# Fitting a minibinder to a PKD domain-containing protein

The starting design is a 63-residue minibinder with three strands and a helix, modelled against a PKD domain-containing protein from Paenarthrobacter nitroguajacolicus.

Target sequence: DFRQLPVNPGSLEAQPFPHTLKGGPTNFYATTGEQGFDVTILGQAVHLTATPANYTYAFGDGTNLGPTPAAGYSIPEAEWLNNETRTSHIYTDTGNYQATLTTSFTGTYSVNNGPPLPINGTLDITTPAKTIHVWKTEKALVADTCQQNPNSWGCPGTGIQ

Starting binder: DDEKGDLSFRFENEDGNEVVIRYHIGLSEDDLESTQEALKKLNELDLEGLETSIYIEVELEEN

The binder's first strand pairs with a target strand, making backbone hydrogen bonds between target K136 and V142. Its helix lies across target H19, L21 and L81, and several binder side chains gather around target W135. Its other strands reach a target loop that includes C146, W153 and G154.

All structures and binding outcomes here are predictions, with no laboratory measurements behind them. Each trial changes the best binder so far, called the parent sequence, and is compared with it.

## The helix and its surroundings

Trial 1 makes the change L42K in the binder's helix, where leucine rests against target H19 and W135. Predicted affinity decreases sharply, and the variant has no reliable placement on the target. A charged amine is probably a poor substitute for a hydrocarbon side chain against these two rings.

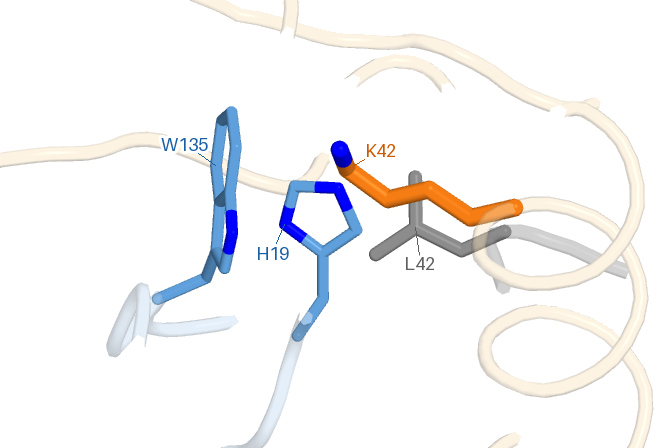
L42K beside target H19 and W135, with the old side chain in gray, the new one in orange and target residues in blue. The close-ups each come from a single predicted structure, whose polar contacts are dashed; only those that persist from model to model count as bonds in the text.

Trial 2 combines D6F, D30E, N43M and E57S. In the parent, D6 pairs its backbone with target V142, and N43 hydrogen-bonds to the backbone of target H19. D30 and E57 only graze target K139 and T145, respectively. The modelled interaction gets much weaker, with no dependable bound structure. Losing the N43 amide could matter, but the effect cannot be assigned to one change.

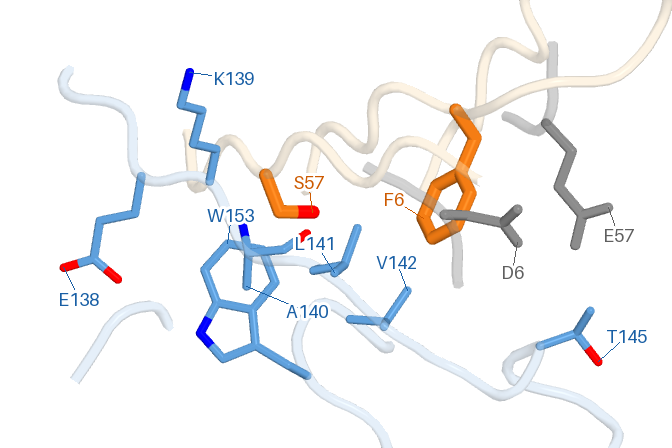
D6F and E57S, overlaid on the parent's position, near target E138 to V142, T145 and W153.

Trial 3 tries E18H, D31Y, L39Y and E57S. D31 forms a salt bridge with target K139, and L39 nestles among target P16, L21 and L81, while E18 and E57 make only glancing contact. This variant is predicted to bind far more weakly, and how it would sit is uncertain. The tyrosines remove a charge partner for the lysine and bring a bulky, hydroxyl-tipped ring to a greasy patch. Either could contribute.

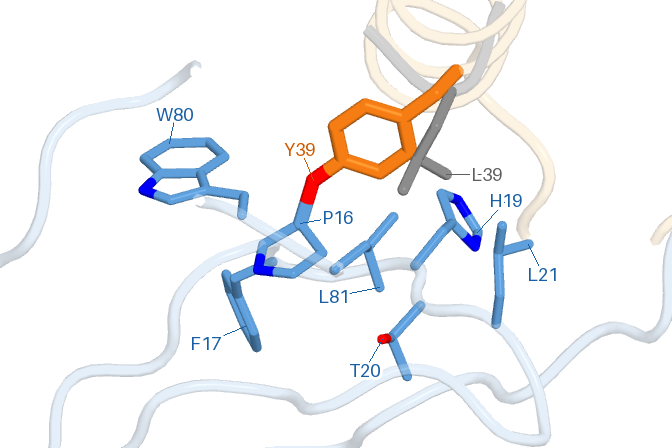
L39Y among target P16, F17, H19, T20, L21, W80 and L81.

In trial 4, L42P replaces the helix leucine that touches target H19 and W135. The result is a large decrease in predicted affinity, without a trustworthy model of the complex. Like lysine, proline presumably fails to reproduce leucine's packing, and its missing backbone NH may also distort the helix.

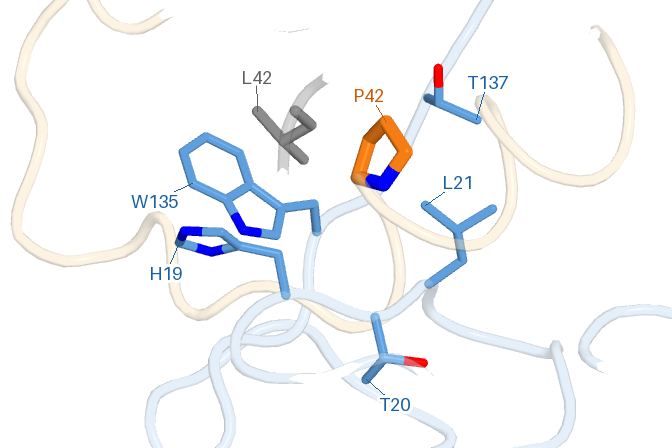
L42P, overlaid on the parent's position, with target H19, T20, L21, W135 and T137.

Trial 5 brings together E12D, D15V, E18S and L39F. E12 pairs with target K136 through its backbone, D15 skims target N96, E18 skims target P156 and G157, and L39 sits against target P16, L21 and L81.

The modelled interaction gets much weaker. D12 keeps the backbone pairing, and F39 extends its contacts to target H19 and T20, but binder D31 loses its salt bridge to target K139. The larger ring may shift the helix, though the accompanying changes leave that unproven.

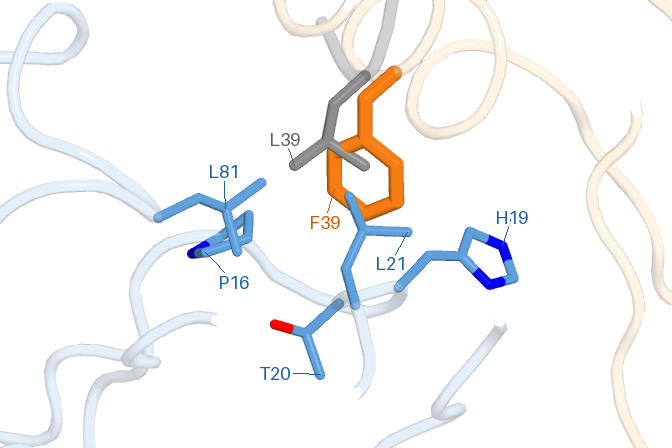
L39F with target P16, H19, T20, L21 and L81.

Trial 6 tests D15H alone, at a binder loop residue that just brushes target N96. Predicted affinity stays about the same. The histidine makes no lasting contact, suggesting that this position contributes little.

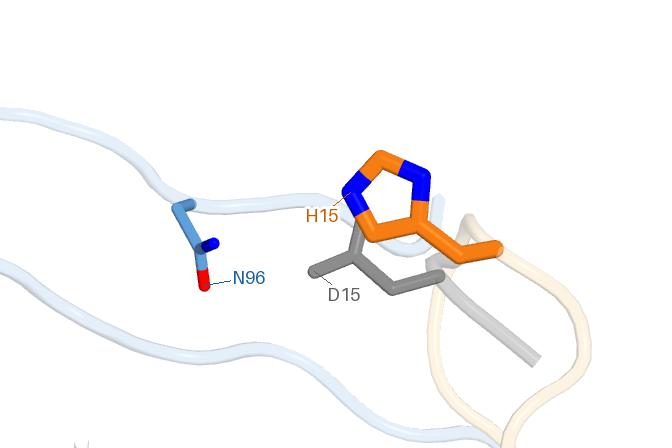
D15H near target N96.

Trial 7 is L32N, early in the helix, where leucine leans on target L81 and N82. The binder is predicted to bind much more weakly and no longer settles into a credible position. Asparagine is similar in size but polar, so the likely cost is the hydrophobic contact with target L81.

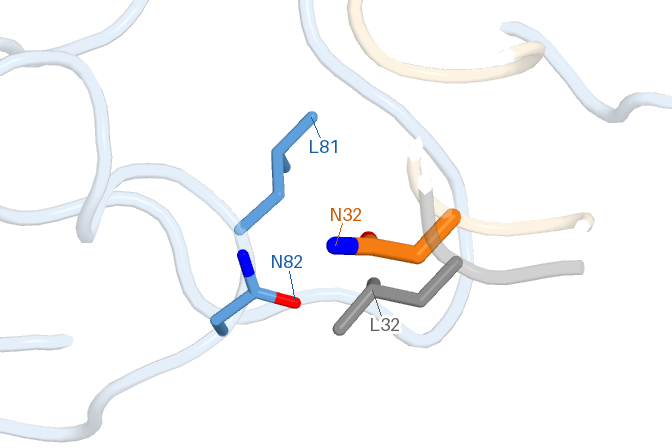
L32N beside target L81 and N82.

## Along the paired strand and across to the helix

Trial 8 combines G5A, L7M, E14L and L32M. G5 and L7 lightly touch the target strand around L141, E14 lies against target T94 and G95, and L32 meets target L81 and N82.

The modelled interaction is essentially unchanged. M7 now rests on target L141, L14 keeps target G95, and M32 retains both of leucine's partners. Set beside L32N, this suggests that position 32 needs hydrophobic character more than an exact shape. The parent is still the starting design.

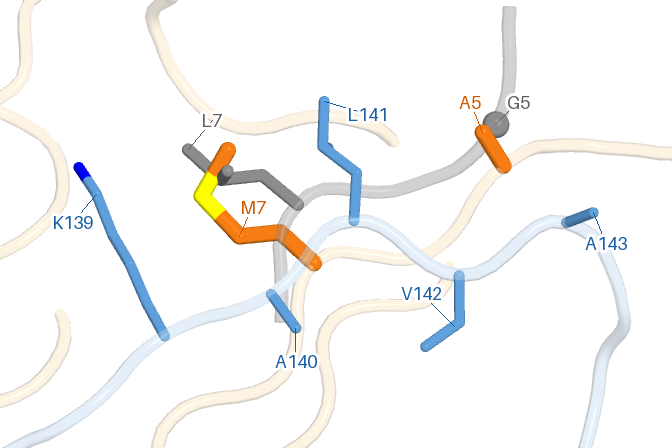
L7M and G5A along target K139 to A143.

Trial 9 makes the change S8V in the first strand. The serine pairs its backbone with target A140 and sets its side chain against target V142 and W153.

Predicted affinity increases, and S8V enters the parent sequence. Valine keeps the same partners, so the gain probably comes from a better chemical match. It offers a nonpolar surface to nonpolar neighbours, and its branched side chain favors strand geometry.

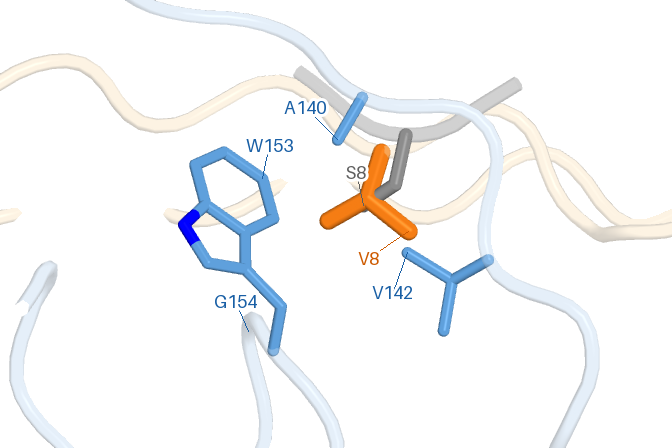
S8V with target A140, V142, W153 and G154.

Trial 10 applies E12D, R22Q, L39F and L50Y to this new parent. E12 pairs with target K136, R22 hydrogen-bonds to the backbone of target W153, L39 contacts target P16, L21 and L81, and L50 grazes target W135.

The variant is predicted to bind more weakly. Q22 switches to target D144 and T145, and Y50 finds no stable partner. F39 again reaches target H19 and T20, while binder L32 and T35 lose target L81, and binder Q36 no longer rests against target A78. That fits a ring crowding the helix, but E12D accompanies L39F both times, so neither is isolated.

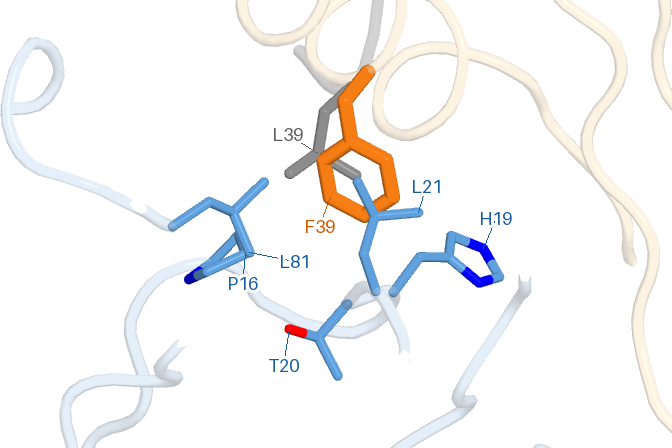
L39F against target P16, H19, T20, L21 and L81.

Trial 11, L42Q, puts an uncharged polar side chain in place of the leucine against target H19 and W135. Predicted affinity decreases steeply, leaving no convincing bound arrangement. Glutamine is neutral and comfortable in helices, so charge and helix breaking cannot be the whole story at this position. The simplest reading of all three substitutions is that leucine's hydrophobic fit matters.

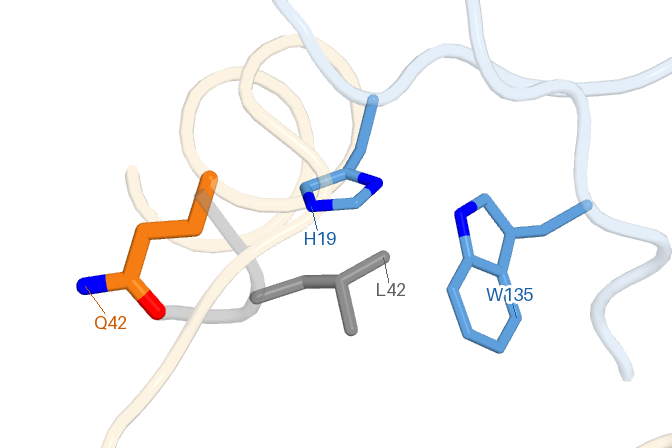
L42Q, overlaid on the parent's position, beside target H19 and W135.

## The loops and the rim of the interface

Trial 12 isolates E14L, at the loop glutamate that lies against target T94 and G95. The modelled interaction holds roughly steady. Leucine keeps only the contact with target G95, and this spot appears to offer little reward for a greasy side chain.

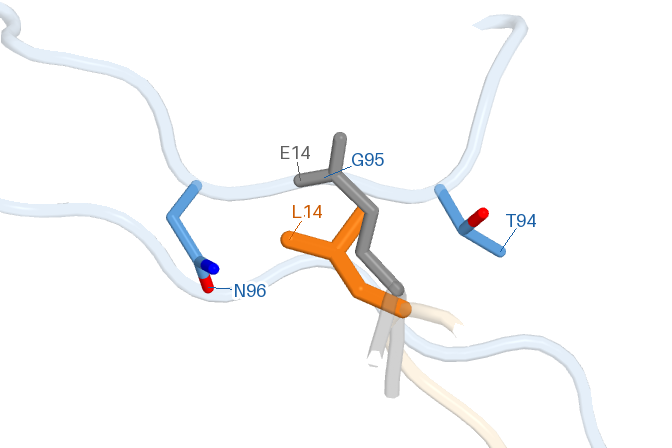
E14L near target T94, G95 and N96.

Trial 13 introduces H24K, at a loop histidine with no persistent target contact. The binder is predicted to bind more tightly, and K24 joins V8 in the parent sequence. The lysine only brushes target T145, so direct contacts do not explain the gain.

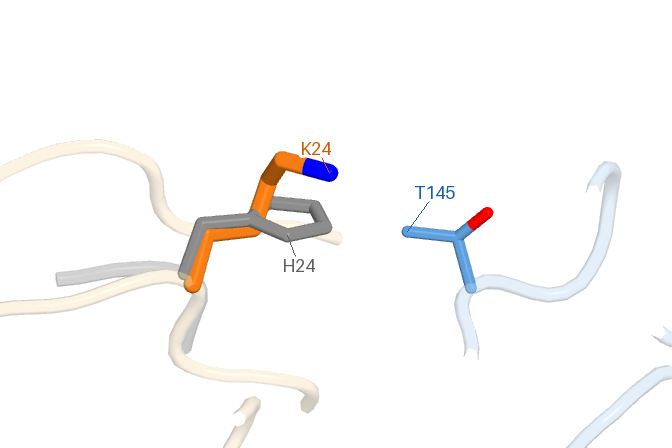
H24K near target T145.

In trial 14, G5R adds a long side chain where glycine skims target L141, V142 and A143. Predicted affinity hardly moves. The arginine lies against target L141 and A143, and binder L7 and E29 also pick up target L141. These contacts may be too exposed to add much, and the parent keeps its glycine.

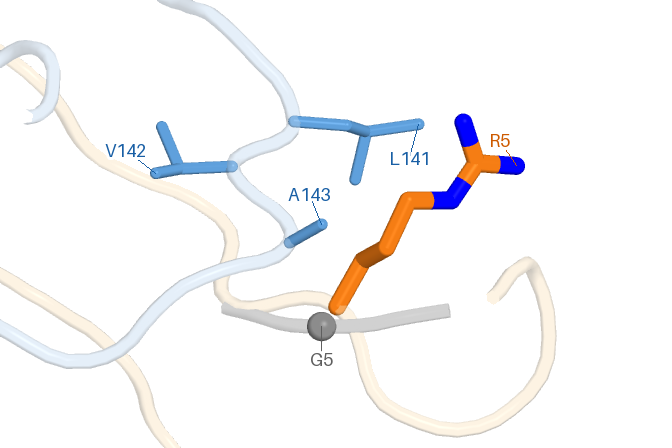
G5R beside target L141, V142 and A143.

Trial 15 tries L47M in the loop after the helix, where leucine touches target H19 and W135. This variant is predicted to bind about as tightly as the parent. Methionine keeps both contacts, consistent with a site that accepts different nonpolar shapes.

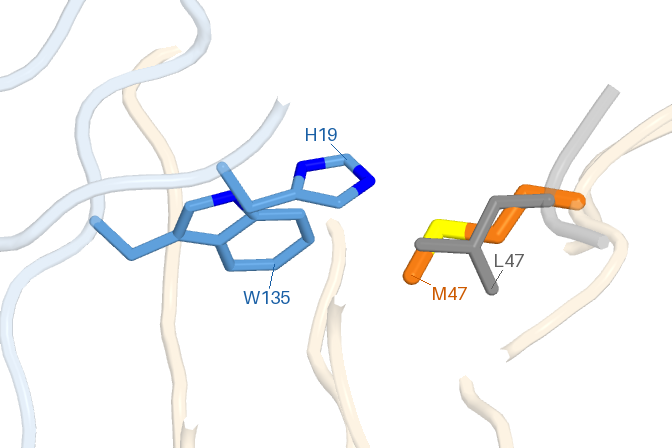
L47M with target H19 and W135.

Trial 16 combines L7E, N17K, S28T and K41E. L7 lightly touches target K139 to L141, N17 grazes target W135, and S28 and K41 have no regular target partner.

There is no appreciable shift in predicted affinity, and the set is not kept. E7 forms a salt bridge with target K139 and rests on target L141, while the other three stay marginal or out of contact. The new ion pair may barely repay the cost of shedding water, or the other changes may offset it.

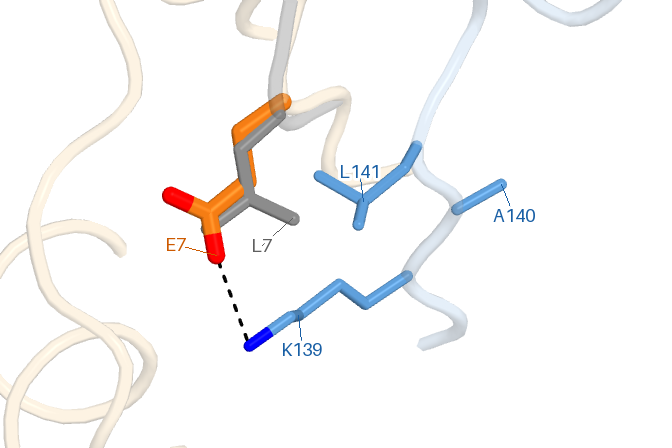
L7E beside target K139, A140 and L141.

Trial 17, L47A, trims the loop leucine that meets target H19 and W135 down to a methyl group. The modelled interaction is about as strong as before. Alanine still touches target W135 but loses target H19. Although binder L47 and L42 share these partners, L47 seems to carry much less of the load.

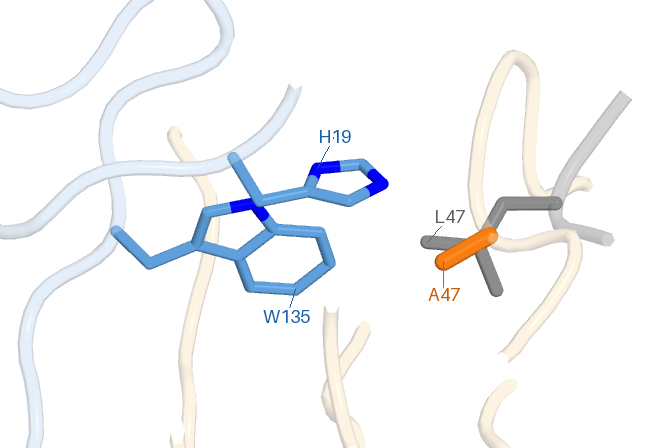
L47A with target H19 and W135.

Trial 18 places a small polar residue, E14S, where glutamate contacts target T94 and G95. Predicted affinity again stays level. Serine keeps only target T94. With glutamate, leucine and serine performing alike, neither charge nor size appears important here.

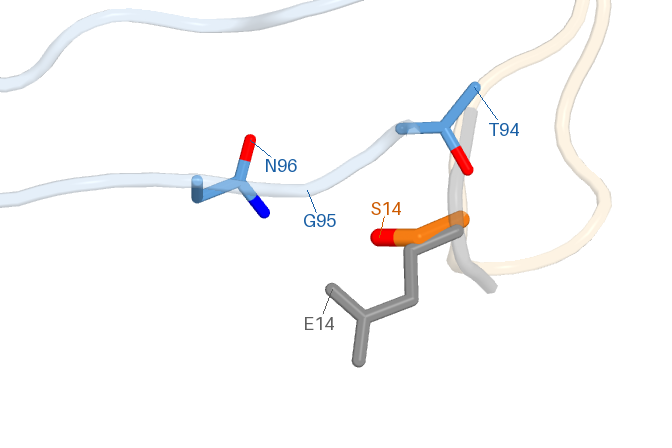
E14S near target T94, G95 and N96.

## The sheet and the target's W153 loop

Trial 19 combines N13D, V20I, T52D and S53E. N13 rests on target W135 and V20 on target G154, while T52 and S53 make no sustained contact.

The modelled interaction gets stronger, and all four changes are kept. D13 and I20 retain their partners, and D52 stays clear of the target. E53 now lies against target P156 and hydrogen-bonds to the backbone of target G157. Elsewhere, binder L50 settles onto target W135, and binder Y55 trades target C155 for C146. The longer reach of E53 is a plausible contributor, but no variant separates it from the rest.

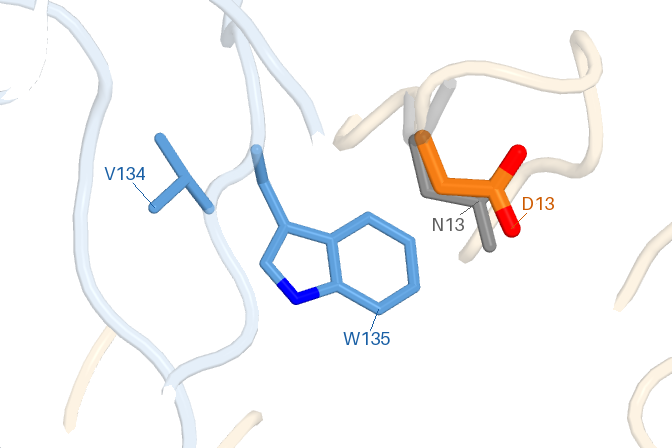
N13D beside target V134 and W135.

## What this target wants from a binder

The best design overall comes from trial 19 and carries S8V, N13D, V20I, H24K, T52D and S53E. It is predicted to bind far more tightly than the starting design, and its interface is modelled with confidence.

Final binder: DDEKGDLVFRFEDEDGNEVIIRYKIGLSEDDLESTQEALKKLNELDLEGLEDEIYIEVELEEN

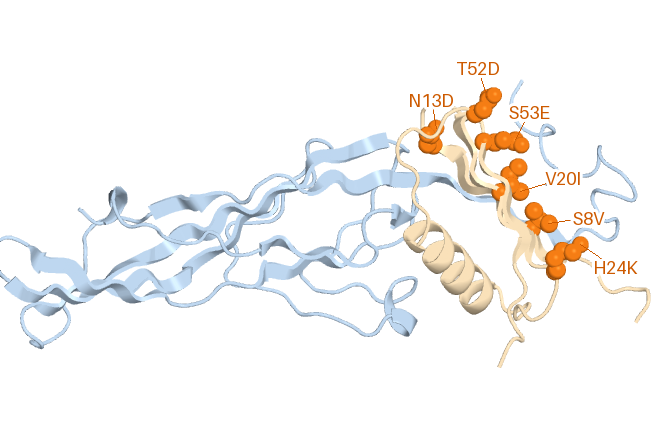
The final complex, with the target in pale blue, the binder in pale orange and side chains that differ from the start as orange spheres.

The predictions favor a binder strand that pairs with target K136 to V142, here through the backbones of positions 6, 8, 10 and 12. On that strand, valine suits position 8 better than serine, facing target V142 and W153. Binder F11 covers target L21, W135 and T137, though it is never varied.

On the helix, the predictions favor leucine at 42 against target H19 and W135, and leucine or probably methionine at 32 against target L81. Leucine is also the safer choice at 39, since every variant with an aromatic ring there is predicted to bind more weakly, albeit always alongside other changes. The best design keeps the salt bridge from binder D31 to target K139 and the hydrogen bond from binder N43 to target H19, neither of which is tested alone.

At the rim, the predictions favor lysine at 24, for unclear reasons, and the set containing D13, I20, D52 and E53. Binder positions 5, 7, 14, 15 and 47 tolerate some variation without a predicted gain. The clearest things to avoid are polar side chains at 32 or 42 and proline at 42. Extra contacts alone are a poor guide: matching nonpolar side chains to the target's nonpolar patches appears to count for more.